The target was an AraC-like DNA-binding protein from bacteria, possibly a single domain of it.

Target sequence: MQKNDKFNVNLERFAFLTGRSLSAFKRDFKKIFNETPNRWLIKRRLQEALFLIKEKKQRPTDIYIDLGFEDLSHFSFAFKKEFGISASSLS

Starting nanobody binder, numbered sequentially along the chain: QVQLQESGGGLVQPGGSLRLSCAASGRIFSFDLMSWFRQAPGKEREFVAVAFSSDGGAFYADSVQGRFTVSRDDAKNTVYLQMNSLKPEDTAVYYCAIVRLLRRGSDLTYWGQGTQVTVSS

All structures and changes in binding described here were predicted by calculation, and none was measured in the laboratory.

The first candidate combined F31I and L33N in the binder's CDR1 and was strongly disfavored by the calculation. Binder F31 had lain against target R44, R45, E48 and L67, whereas isoleucine reached only the arginines. Binder L33 had touched target F14 and W40, but asparagine made no lasting contact. A new salt bridge from binder R27 to target D66 apparently did not offset the lost nonpolar contact. The starting design was kept.

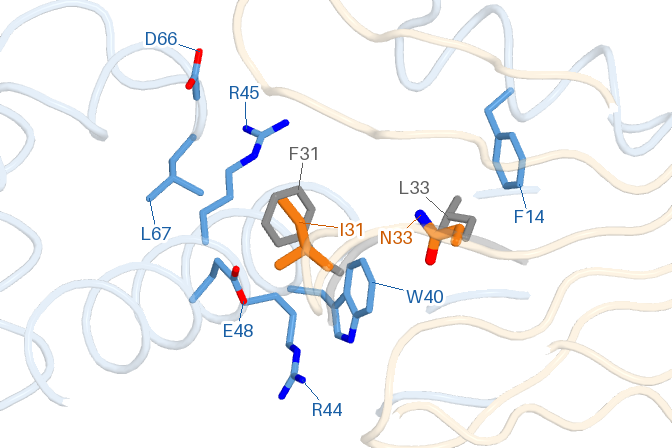
F31I and L33N near target F14, W40, R44, R45, E48 and L67, with old side chains in gray, new ones in orange and target residues in blue. These views use one predicted model apiece and draw its polar contacts as dashes; the text counts only contacts that most of the models share.

F29Y in CDR1, together with R103P in CDR3, was favored. Tyrosine kept the contact with target E48 and added L67. Binder R103 had rested against target E70; proline instead met F7, N8, R45 and G68, while binder R104 formed a salt bridge with E70. Proline restricts the backbone and may have settled the loop against the target, although the replacements were not tested separately. Both were carried forward.

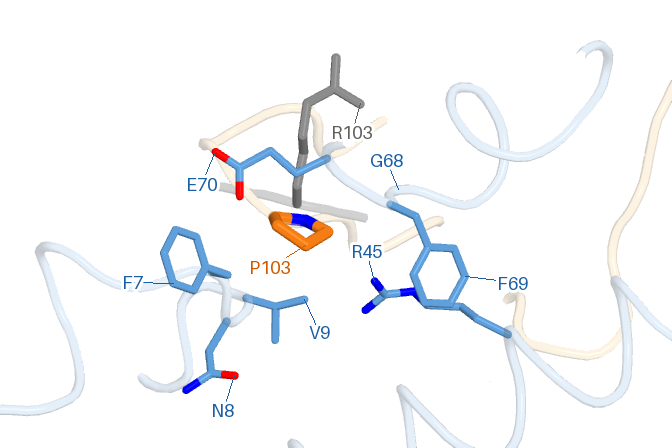
R103P with target F7, N8, R45, G68 and E70.

The calculation disfavored F59L in CDR2 paired with D107Q in CDR3. Leucine retained target F25, D28 and I32 but lost the ring's contacts with T18, R20 and F29. Glutamine stayed beside target R13 but, being neutral, could not keep the aspartate's salt bridge. Either loss could have contributed, and new hydrogen bonds to target D66 and R20 evidently did not compensate. The pair was dropped.

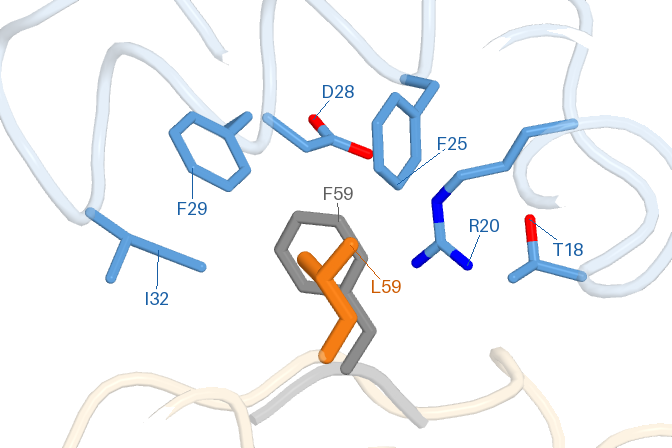
F59L among target T18, R20, F25, D28, F29 and I32.

Y29F in CDR1 with T109I in CDR3 was neither favored nor disfavored. Phenylalanine touched target E48 and L67, as tyrosine had, and also D66. At binder position 109, a hydrogen bond to target R13 gave way to nonpolar contact with F7 and V9. Unless the two effects cancelled, the tyrosine hydroxyl mattered little. The best design so far was unchanged.

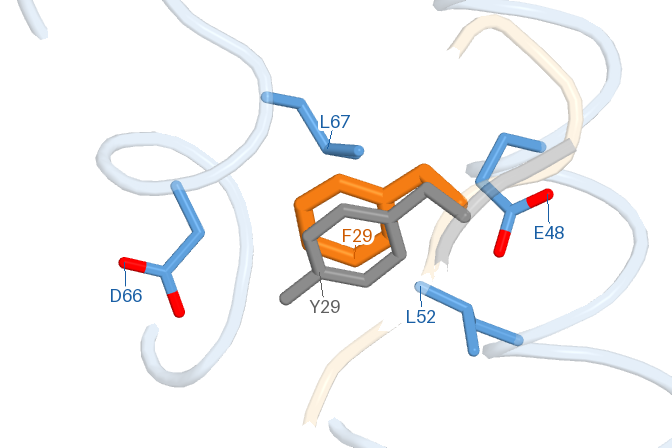
Y29F beside target E48, D66 and L67.

A candidate carrying F31K in CDR1 and F52S in CDR2 was heavily disfavored. Its position on the target could not be predicted reliably, so no new contacts could be assigned. The pair removed the ring lying against target R44, R45, E48 and L67 as well as the ring among target F14, F29, F33 and W40. Losing both probably deprived the binder of important anchors, and neither replacement was kept.

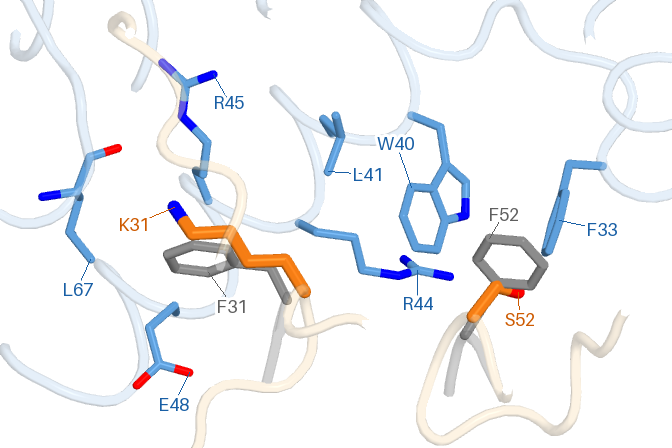
F31K and F52S laid onto the earlier design's pose, near target F33, W40, R44, R45, E48 and L67.

On its own, Y29S in CDR1 was strongly disfavored. Tyrosine had covered target E48 and L67, but serine only grazed E48, and the binder shifted. Binder S30 lost its hydrogen bonds to E48 and binder R104 its salt bridge to E70, while binder R27 paired with E48. The ring therefore seemed to hold CDR1 in place in a way that a small polar side chain could not. Tyrosine was retained.

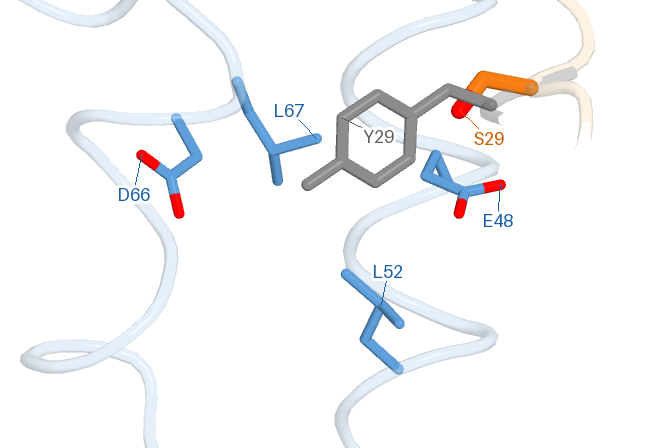
Y29S with target E48, L52, D66 and L67.

The single replacement R104T in CDR3 was disfavored relative to the best design so far. Arginine had lain along target E70, in a loop, and formed a salt bridge with it. The short, neutral threonine merely brushed target N8. In this setting the charge pair was apparently lost with nothing to take its place, and arginine stayed.

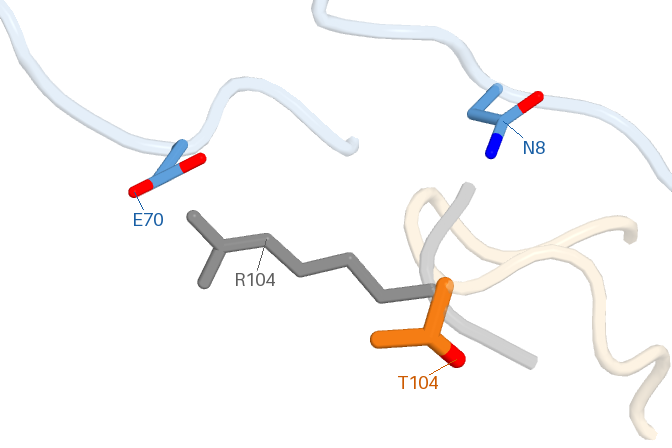
R104T with target N8 and E70.

L33F in CDR1 was favored by the calculation. Leucine had contacted target F14, and phenylalanine reached both F14 and L41, which lie on separate helices. Nearby, binder F52 exchanged target F14 for F25, and binder L101 also left F14. The larger ring probably filled this hydrophobic space more completely. This candidate became the best design so far.

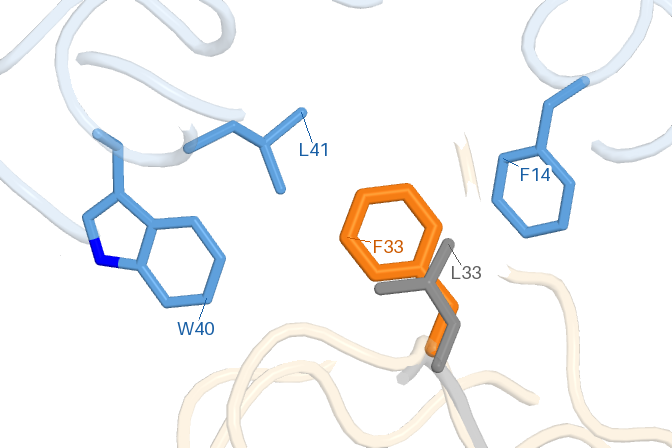
L33F beside target F14, W40 and L41.

The calculation strongly disfavored R27H in CDR1 combined with F52M in CDR2. Histidine made no persistent contact where arginine had formed a salt bridge with target E48. Methionine kept target F29, F33 and W40 and traded F25 for F14. A flexible chain may have fitted this aromatic cluster less well than a flat ring, but its effect could not be separated from the lost salt bridge. Both replacements were discarded.

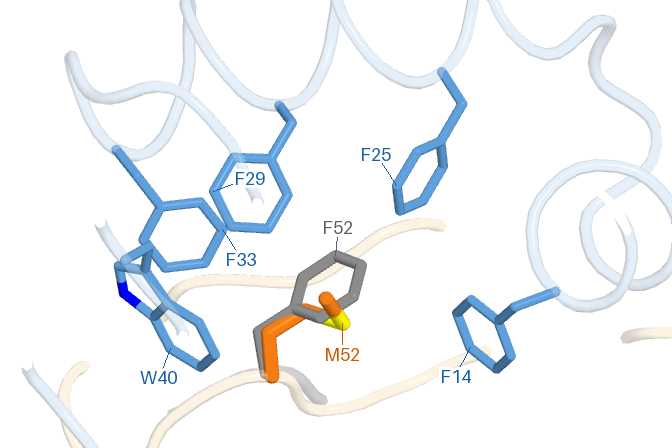
F52M among target F14, F25, F29, F33 and W40.

S106D in CDR3 made no appreciable difference to the calculation. Neither serine nor aspartate engaged the target steadily, which probably explained why the added charge was tolerated. Binder P103 lost its contact with target R45 at no evident cost. Serine was kept.

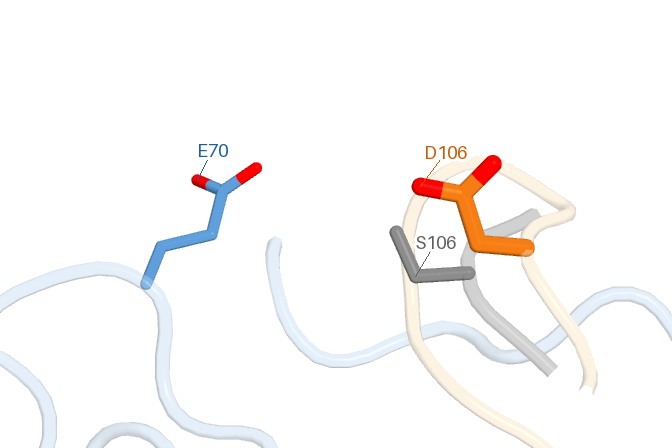
S106D shown with target E70.

F59W in CDR2 with L102N in CDR3 was disfavored. Tryptophan met the same target residues as phenylalanine: R20, F25, D28, F29 and I32. Binder position 102 touched the target only lightly as either leucine or asparagine. Binder P103 lost target F7, while binder L101 gained L41 and the backbone of binder G105 hydrogen-bonded to N10. These contacts did not clearly explain the outcome, and the pair was not adopted.

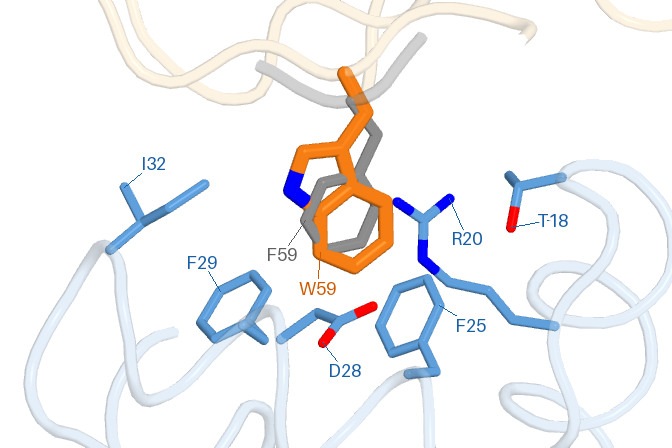
F59W among target R20, F25, D28, F29 and I32.

The pairing of S30R in CDR1 with F59R in CDR2 was sharply disfavored, and no reliable binding arrangement emerged. Binder S30 had hydrogen-bonded to target E48 through its side chain and to R44 and E48 through its backbone. Binder F59 had covered the largely hydrophobic patch around target F25, F29 and I32. The long, charged arginines may have suited these sites poorly, particularly with target R44 and R20 nearby. The best design so far stood.

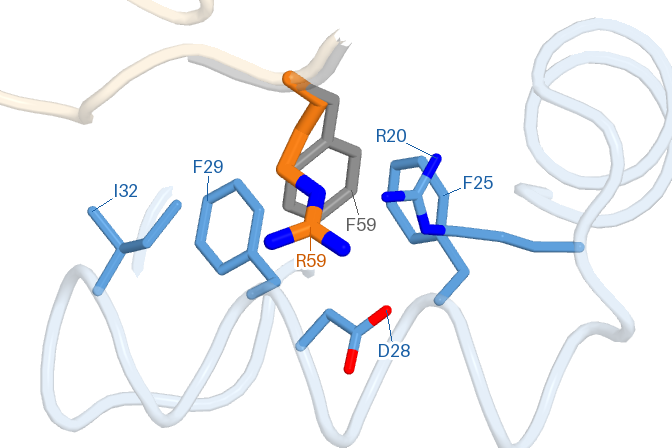
F59R laid onto the earlier design's pose, beside target R20, F25, D28, F29 and I32.

G57Y in CDR2 and L102Y in CDR3 were together disfavored. Both positions had made only glancing contact before. Binder Y57 lay against target I32 and F33, and binder Y102 touched G68 and hydrogen-bonded to the backbone of D66, although binder P103 lost R45. The contacts did not account for the result, which showed that adding them need not improve a prediction. Neither tyrosine was kept.

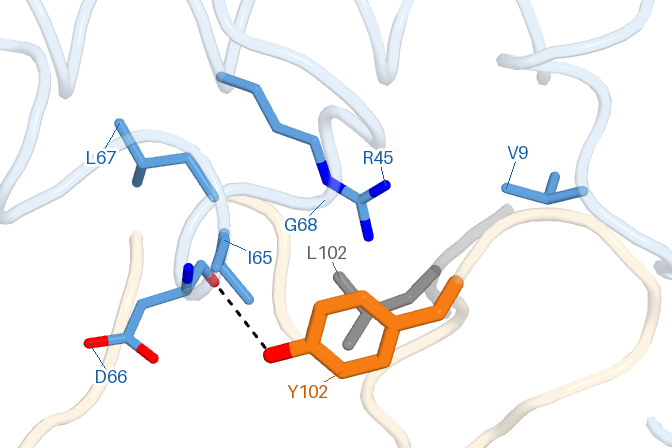
L102Y near target V9, D66, L67 and G68.

Tested alone, F31E in CDR1 was strongly disfavored by the calculation. Glutamate formed a salt bridge with target R45 and touched L41 and R44, but gave up the ring's contacts with E48 and L67. Binder P103 also lost target F7 and R45. Despite its arginines, the site appeared to prefer a broad nonpolar face, which can lie along the hydrocarbon portions of charged side chains. Phenylalanine was retained.

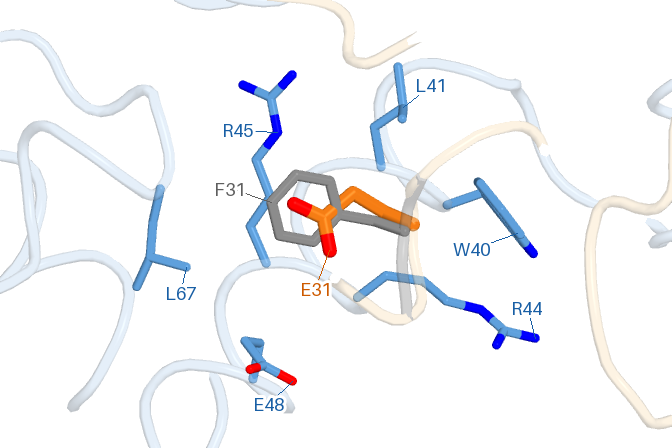
F31E among target L41, R44, R45, E48 and L67.

The calculation disfavored the reversion F33L in CDR1 combined with L101F in CDR3. Leucine at binder position 33 kept target F14 but lost L41. At position 101, contacts with target V9 and L11 became contacts with V9, R13 and F14, plus a backbone hydrogen bond to R45. Binder P103 moved from target F7 and R45 to E70. The result agreed with the earlier preference for phenylalanine at position 33, but left the effect of L101F uncertain. The candidate was set aside.

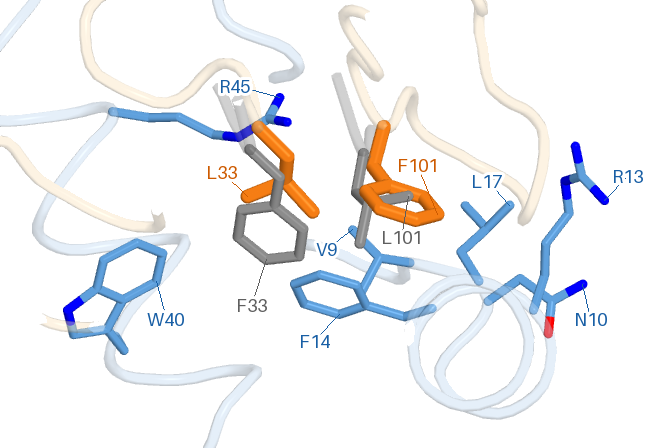
L101F and F33L near target V9, R13, F14, W40 and R45.

R27I with Y29K, both in CDR1, was disfavored. Isoleucine lost the salt bridge to target E48 and found no stable partner. Lysine scarcely reached E48 despite its opposite charge, and lost the tyrosine's contact with L67. Binder F31 also came away from target R44, E48 and L67. This was consistent with a ring at position 29 supporting the loop, though R27I may have contributed. Neither replacement was carried forward.

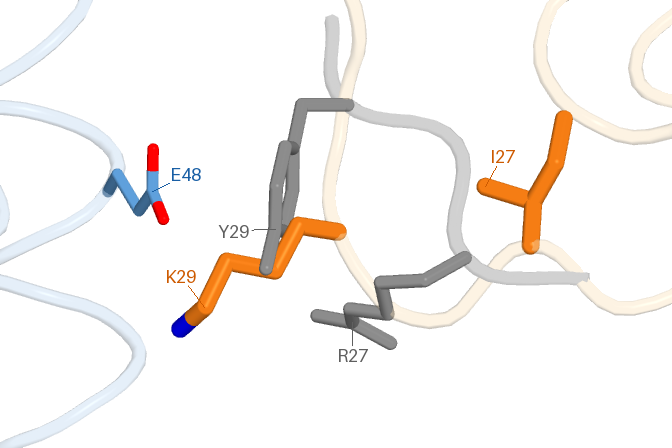
Y29K and R27I near target E48, with the old binder laid onto the new pose.

The adjacent CDR2 replacements F52P and S53G were strongly disfavored. Proline touched target F14, F33 and W40 but no longer reached F25 or F29. Glycine only skimmed W40, where serine had lightly touched target F33, W40 and R44. A new salt bridge between binder D55 and target R44 apparently could not make up for the poorer filling of the aromatic cluster or a possible change in loop shape. The pair was dropped.

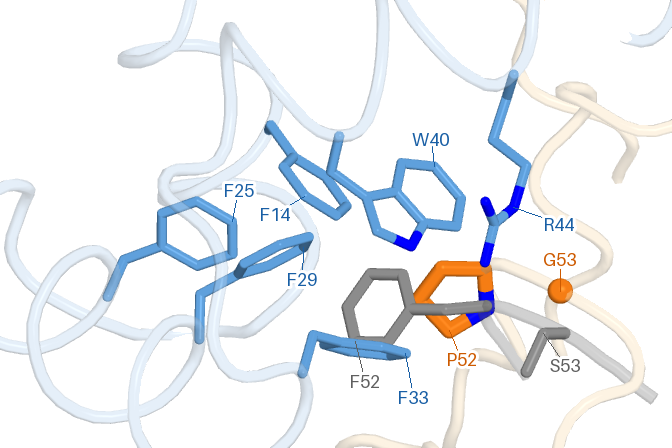
F52P and S53G with target F14, F25, F29, F33, W40 and R44.

F52T alone, in CDR2, was heavily disfavored. Threonine kept target W40 but lost F25, F29 and F33. Binder V50 and V99 also lost target F14, and binder F33 exchanged L41 for W40, while binder F59 gained target T18 and F33. This candidate isolated the importance of position 52, where a large ring appeared both to fill the cluster and to keep neighboring contacts in place. Phenylalanine stayed.

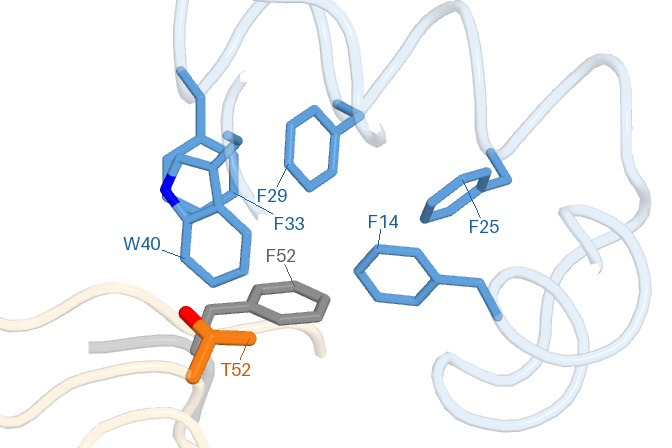
F52T among target F14, F25, F29, F33 and W40.

R104T together with G105E in CDR3 was favored by the calculation. Threonine gave up the salt bridge to target E70 but lay against G68 and E70. Binder position 105, previously without a steady contact, formed a backbone hydrogen bond to target N10, as did binder D107. Binder L101 gained target L41 and binder L102 settled against G68, while P103 lost F7. Because R104T alone had been disfavored in an earlier design, the gain may have reflected a repositioning of the loop that involved G105E, which was never tested alone. Both replacements were carried forward.

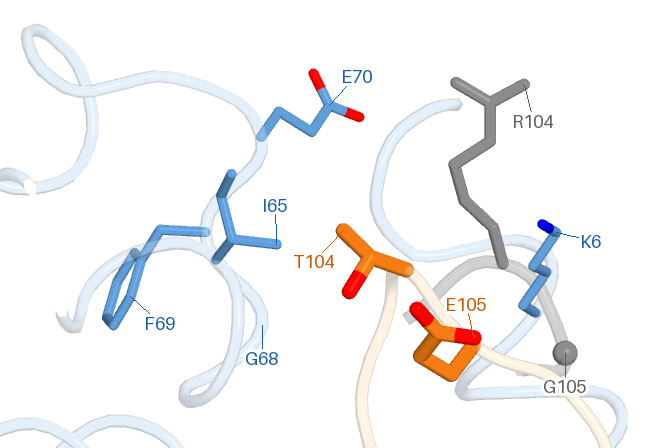
R104T and G105E near target K6, G68, F69 and E70, with the old binder laid onto the new pose.

That candidate was the best design overall. It differed from the start by F29Y, L33F, R103P, R104T and G105E, was strongly favored over it, and had a confidently predicted interface.

Final binder sequence: QVQLQESGGGLVQPGGSLRLSCAASGRIYSFDFMSWFRQAPGKEREFVAVAFSSDGGAFYADSVQGRFTVSRDDAKNTVYLQMNSLKPEDTAVYYCAIVRLLPTESDLTYWGQGTQVTVSS

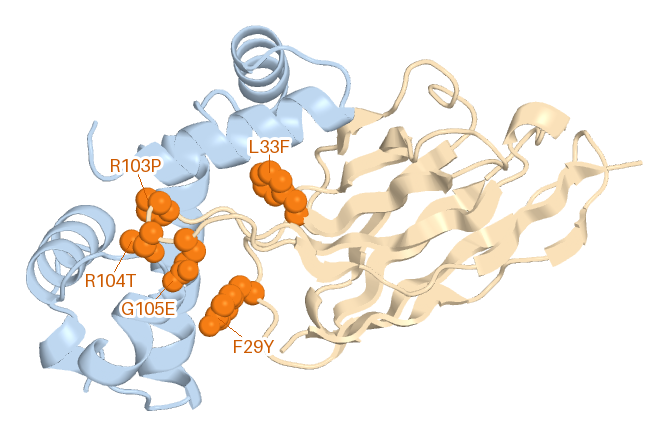
The whole final complex, with the target in pale blue, the binder in pale orange and the side chains that differ from the start as orange spheres.

Overall, the predictions favored a binder that covered this target's helices with aromatic side chains. Single replacements gave the clearest evidence, supporting binder F52 among target F25, F29, F33 and W40; binder F31 across target R44, R45, E48 and L67; and binder F33 between target F14 and L41. Binder position 29 called for a ring against target E48 and L67, with tyrosine and phenylalanine apparently both acceptable. Binder F59, against target F25, F29 and I32, was also preferred, although its alternatives were tested only in pairs. Binder S30 hydrogen-bonded to target E48, and the untested binder residues F37, F47, V50 and V99 supplied further nonpolar contact with target F14, L17 and T18.

In CDR3, the predictions favored P103, T104 and E105 in combination, with the loop lying along target G68 and E70, its backbone hydrogen-bonded to target N10, and binder L101 against target F7, L11 and L41. Binder position 106 tolerated a negative charge. The changes to avoid were small, polar or charged side chains in place of the aromatic anchors, even where a new salt bridge formed. Extra bulk at the lightly engaged binder positions 57 and 102, tried together, was also disfavored.